# Reshaping a nanobody against a cyclophilin-like protein

The target was a cyclophilin-like domain-containing protein from Pseudomonadota, and the binder was a nanobody. All structures and binding effects described here were computed by a prediction model, with none measured in the laboratory.

Target sequence: MGQAIVIRFEGRAIAAALDDTPDARAFAALLPLTLTLEDYAATEKIADLPSKLPARDAATGHTPSVGDIAYYAPWGNLAIFHKPFRHSPGLVKLGRLTEEGDVARLAKPGSVRVEIAKAP

Starting nanobody: QVQLVESGGGLVQPRGSLRLSCAASGFTIRIYGMSWYRQAPGKEREMVSTIRPKGGKTNYSDSVKGRFTISRDNAKNTVYLHMNSLKPEDTAVYYCNARNAEGEPWGQGTQVTVSS

Numbering runs sequentially along each chain, without an antibody scheme.

The starting design engaged the target with all three binding loops. CDR1 lay against target Y40 and A41. CDR2 met target Y40 and W75, while its R52 and K57 formed salt bridges with target D48. CDR3 reached target Y40, E44, Y72, F85 and R86. Each new design was built from and compared with the best so far, called the reference.

## 1. R52->Q and P105->N

Together, R52->Q in CDR2 and P105->N in CDR3 were predicted to destabilize the complex. Besides pairing with target D48, R52 had rested against target W75 and hydrogen-bonded to its backbone, whereas P105 had no consistent contact. Losing the charge may have mattered, but the new design could not be placed reliably.

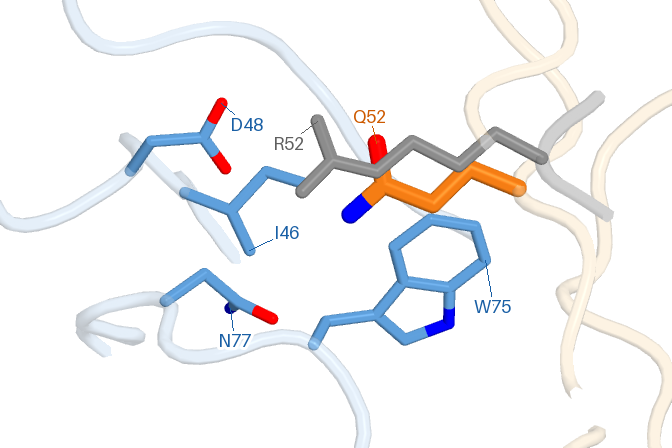
R52->Q near target D48 and W75, with the old side chain gray, the new one orange and target residues blue. Here and below, any dashes link polar atoms that lie close in one sampled model; only those that persist from model to model count as bonds in the text.

## 2. A101->P

The CDR3 replacement A101->P was predicted to stabilize the complex greatly, and this design became the reference. Alanine had only grazed target F85. Proline nestled against target A41, T43 and F85 and made a main-chain hydrogen bond with target R86. Binder P105 took over from E104 against that arginine, and framework W106 reached target P89. Proline's ring restricts the backbone and adds nonpolar surface, so it plausibly both shaped the loop and improved its fit.

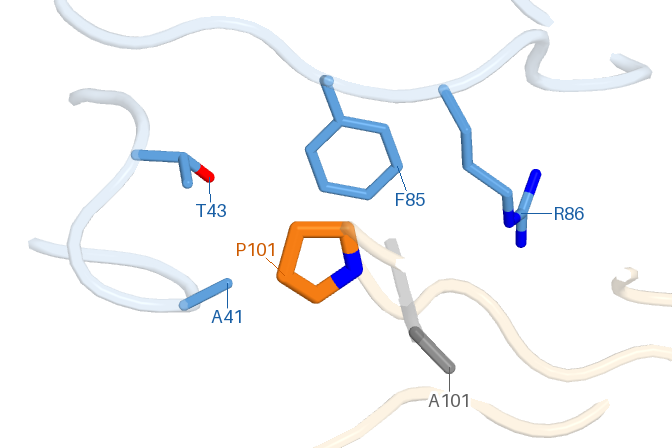
A101->P among target A41, T43, F85 and R86, with the old binder overlaid on the new pose.

## 3. T50->S and A98->W

Combining T50->S in CDR2 with A98->W in CDR3 strongly destabilized the modelled complex. Serine, a methyl group short of threonine, kept the hydrogen bond to target W75 but lost the packing against that residue and target P74. Binder position 98 retained its backbone bond to target R86, with no new contact from the large ring. Although binder R99 gained target W75, P105 and W106 lost their target contacts. Either replacement could have been responsible.

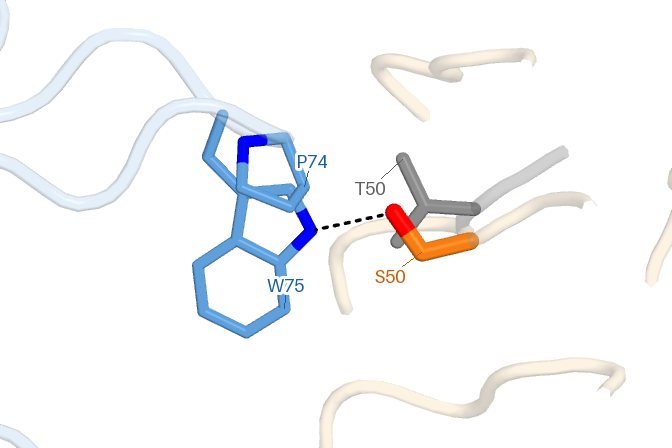
T50->S beside target P74 and W75.

## 4. R52->W

On its own, R52->W was predicted to destabilize the complex severely. Tryptophan still touched target W75, but the bond to its backbone and the salt bridge to target D48 vanished. Binder P101 also lost its bond to target R86. Aromatic bulk apparently made a poor substitute for arginine's polar interactions.

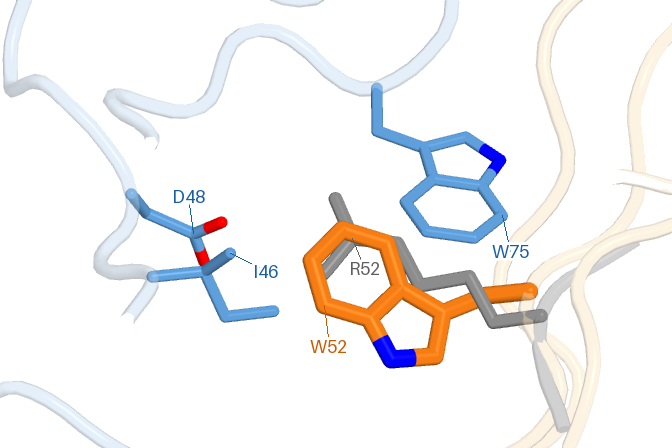
R52->W with target I46, D48 and W75.

## 5. P53->F and P101->G

Pairing P53->F in CDR2 with P101->G in CDR3 brought a large predicted destabilization. In the reference, P53 lay against target W75, and P101 against target A41, T43 and F85. Flexible glycine may have undone proline's benefit at 101, but no trustworthy arrangement emerged, and phenylalanine may have contributed too.

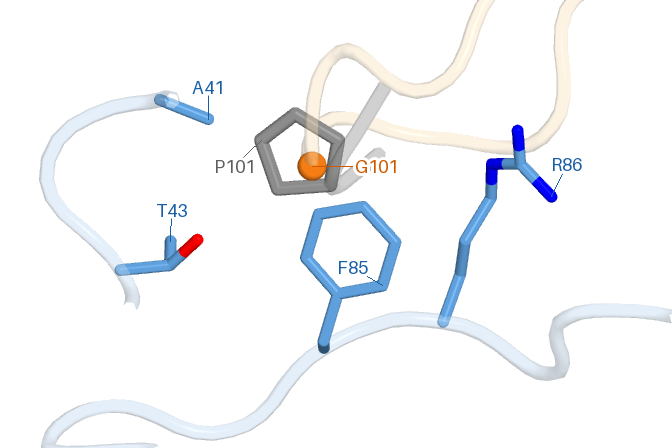
P101->G near target A41, T43, F85 and R86.

## 6. P105->T

With P105->T in CDR3, the complex was predicted to be much less stable. Proline had leaned on target R86, while threonine found no lasting partner. Binder P101 lost its bond to that arginine, and binder T50 left target P74. These wider losses suggest that P105 helped hold the loop in position.

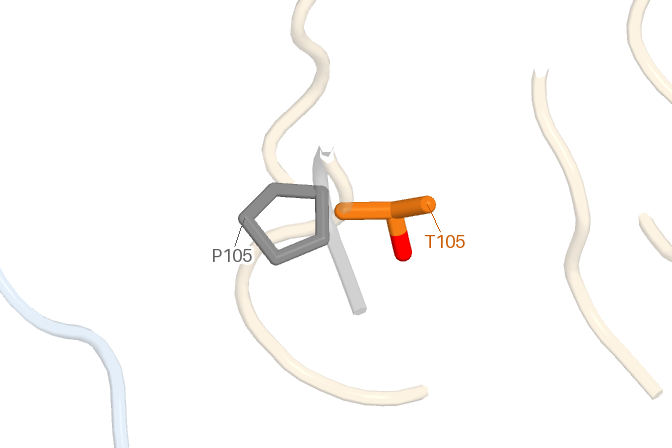
P105->T, with the old binder overlaid on the new pose and no target residue near enough to draw.

## 7. I31->V

The CDR1 replacement I31->V left predicted stability essentially unchanged and was not kept. Both side chains merely brushed target Y40, so trimming a carbon probably removed little of use.

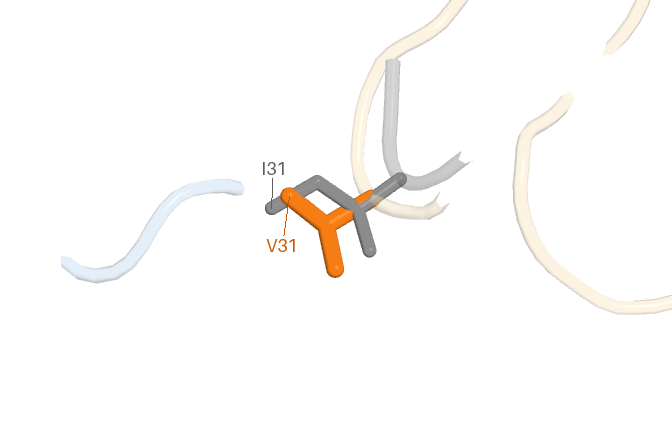
I31->V, with no target residue close enough to show.

## 8. R52->Y and N100->R

A design carrying R52->Y in CDR2 and N100->R in CDR3 was predicted to destabilize the complex. Tyrosine stayed against target W75 without arginine's polar bonds. Binder position 100 kept its backbone hydrogen bond to target R86 but lost the side-chain one, and binder T50 and P53 lost contacts around target W75. Gains elsewhere, including a salt bridge from binder K54 to target E38, evidently did not compensate.

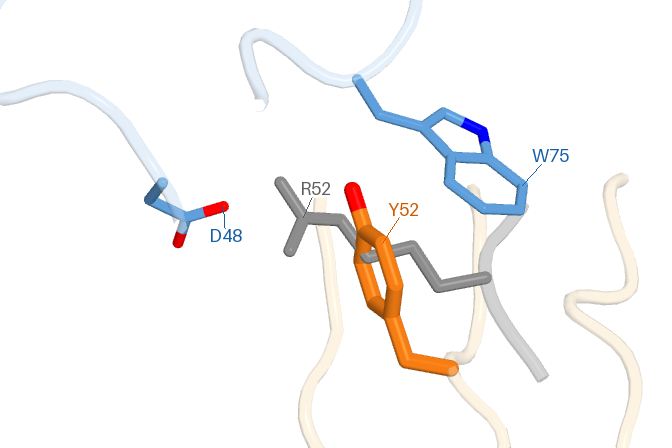
R52->Y beside target D48 and W75.

## 9. I31->S and P53->D

Introducing I31->S in CDR1 and P53->D in CDR2 was predicted to stabilize the complex, and both joined P101 in the reference. Serine, like isoleucine, hardly reached target Y40. Aspartate settled against that tyrosine, whereas proline had touched target W75. This shift may explain the gain, though neither replacement was tested alone.

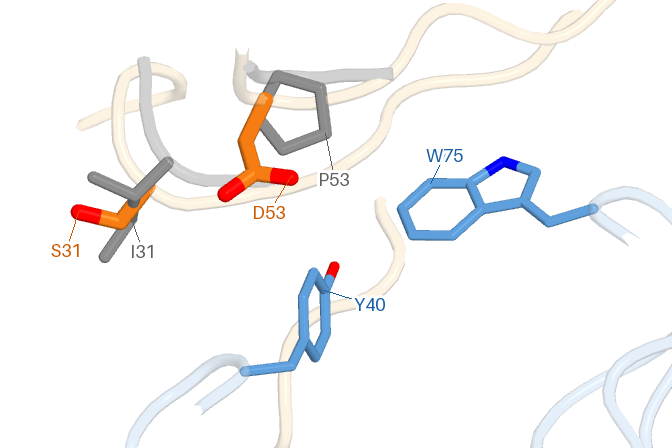
P53->D and I31->S with target Y40 and W75.

## 10. Y32->H and P101->R

The replacements Y32->H in CDR1 and P101->R in CDR3 sharply destabilized the predicted complex. Y32 had covered target A41, and P101 had fitted against target T43 and F85. A long, positive side chain might sit poorly near target R86, but the binder's placement was too uncertain to check this.

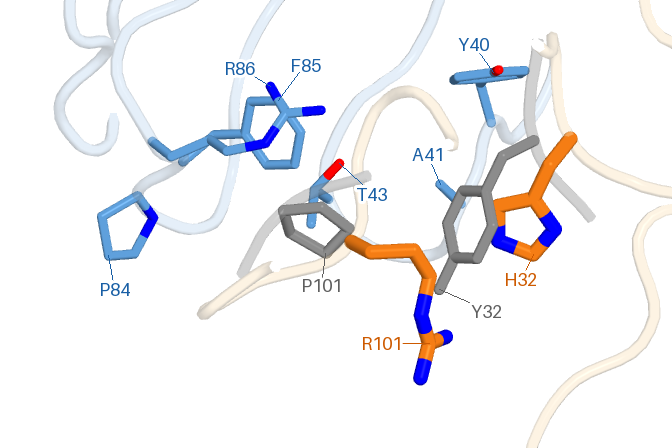
P101->R and Y32->H near target Y40, A41, T43, F85 and R86.

## 11. G33->F and R52->I

Making G33->F in CDR1 alongside R52->I in CDR2 had little effect on predicted stability, so the reference stood. Phenylalanine preserved the backbone bond to target Y40 and added packing against target Y40, I46, Y72 and W75. Isoleucine touched target Y40 and W75, and binder K54 paired with target E38. However, the salt bridges to target D48 and hydrogen bonds to target W75 disappeared. New nonpolar contact may have roughly offset the polar losses.

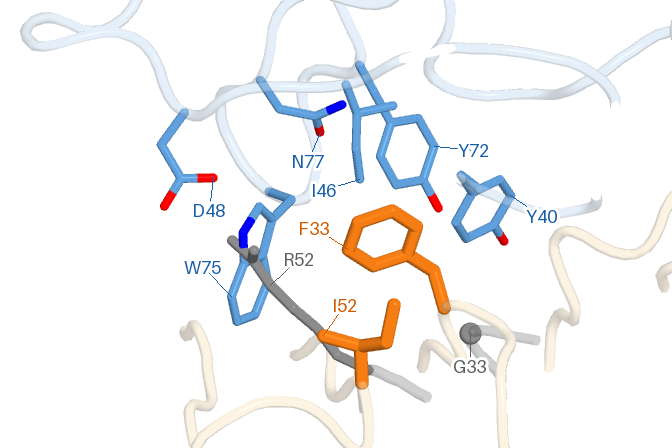
G33->F and R52->I among target Y40, I46, D48, Y72 and W75.

## 12. N100->Y

In CDR3, N100->Y was predicted to destabilize the complex. The backbone bond to target R86 survived, but the side-chain bond did not. Asparagine's small amide seemed better suited to that arginine, and a new hydrogen bond from binder R99 to target S88 did not make up the difference.

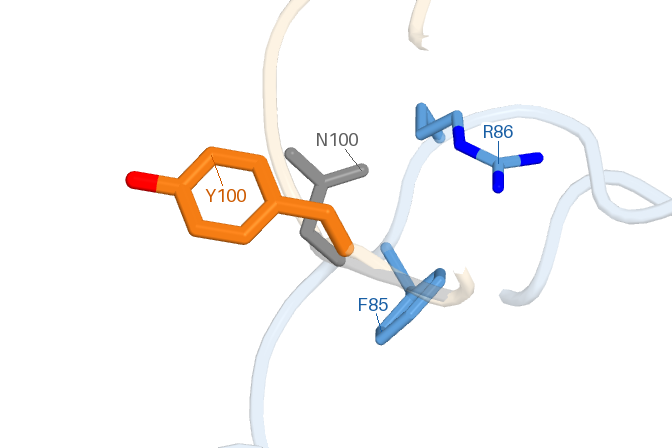
N100->Y beside target F85 and R86.

## 13. R99->N and P105->W

Predicted stability fell steeply with the CDR3 replacements R99->N and P105->W. R99 had stretched along target Y40, Y72 and F85 and formed a salt bridge with target E44, while P105 had met target R86. Both roles were probably disrupted, although the model gave no dependable view of the new interface.

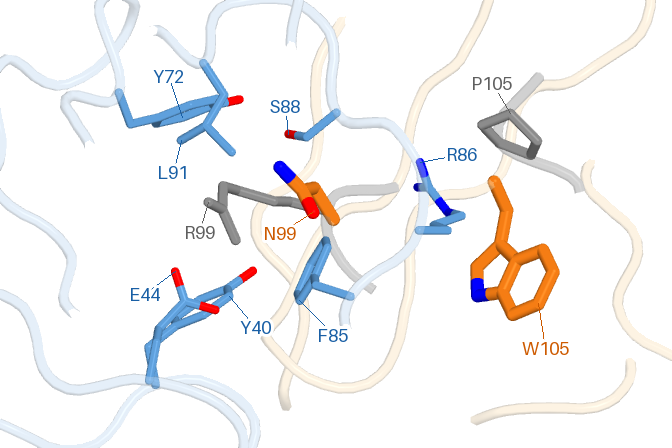
R99->N and P105->W overlaid on the earlier pose, near target Y40, E44, Y72, F85 and R86.

## 14. R99->T

The single replacement R99->T was predicted to destabilize the complex greatly. Threonine kept the backbone bond and packing with target Y40 and hydrogen-bonded to target Y72. It lost the packing against target Y72 and F85 and the salt bridge to target E44, suggesting that this site rewards arginine's reach and charge.

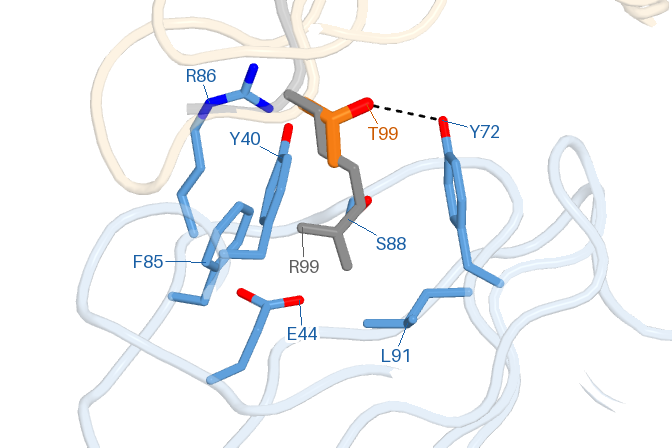
R99->T among target Y40, E44, Y72 and F85.

## 15. N100->P

A large destabilization was predicted for N100->P. Asparagine had bonded to target R86 through both backbone and side chain. Proline lacks a backbone NH and a polar side chain, and might also strain the loop beside binder P101. The resulting pose was too uncertain to distinguish these explanations.

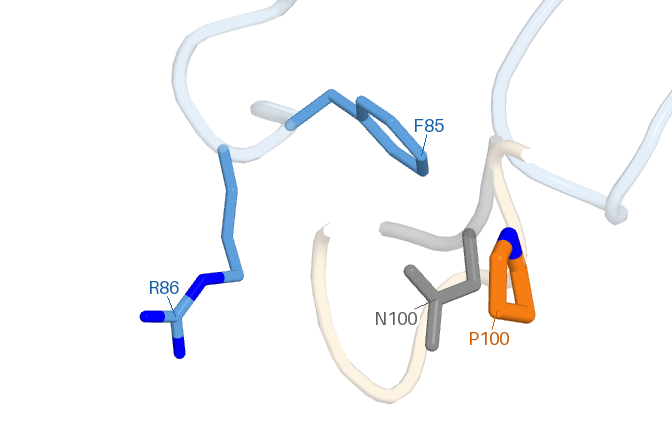
N100->P near target F85 and R86.

## 16. R52->V

The CDR2 replacement R52->V destabilized the computed complex. Valine maintained contact with target W75 but could neither hydrogen-bond to its backbone nor pair with target D48. As with tryptophan, packing from this position alone appeared insufficient.

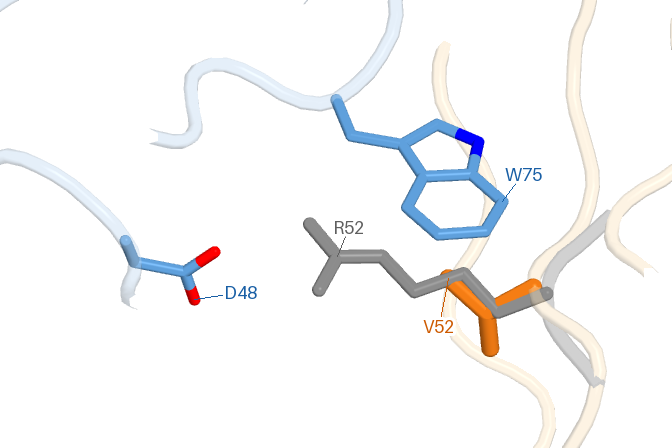
R52->V beside target D48 and W75.

## What this target wants from a binder

Design 9 was the best overall, carrying I31->S, P53->D and A101->P. It was predicted to form a far more stable complex than the starting nanobody, with moderate confidence in the interface.

Final nanobody: QVQLVESGGGLVQPRGSLRLSCAASGFTIRSYGMSWYRQAPGKEREMVSTIRDKGGKTNYSDSVKGRFTISRDNAKNTVYLHMNSLKPEDTAVYYCNARNPEGEPWGQGTQVTVSS

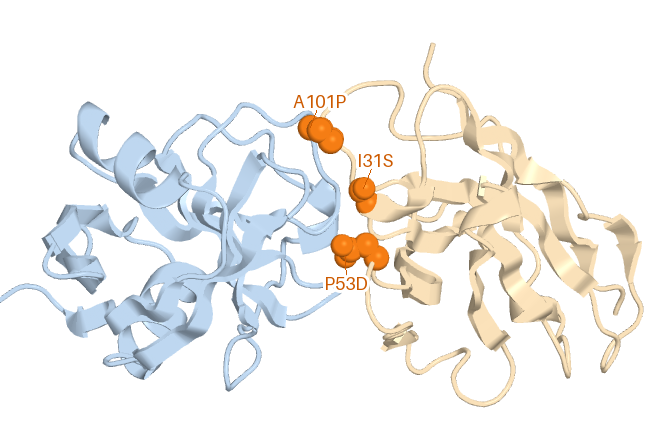
The final complex, with the target pale blue, the binder pale orange and the changed side chains as orange spheres.

The predictions favored a firmly shaped CDR3 along target F85 and R86. Proline at binder position 101 gave the largest gain, supported by proline at 105 and a hydrogen-bonding asparagine at 100. At binder position 99, they favored arginine, long enough to line the target's aromatic rings and charged to pair with its E44.

In CDR2, the preferred design held T50 against target P74 and W75, R52 and K57 at target D48, and D53 against target Y40. In CDR1, position 31 tolerated smaller side chains.

The predictions argued against replacing the CDR3 prolines, shortening R99 or putting tyrosine or proline at 100. They also disfavored removing binder R52, which broke even only when isoleucine there came with phenylalanine at 33 and added packing on the target's aromatic patch.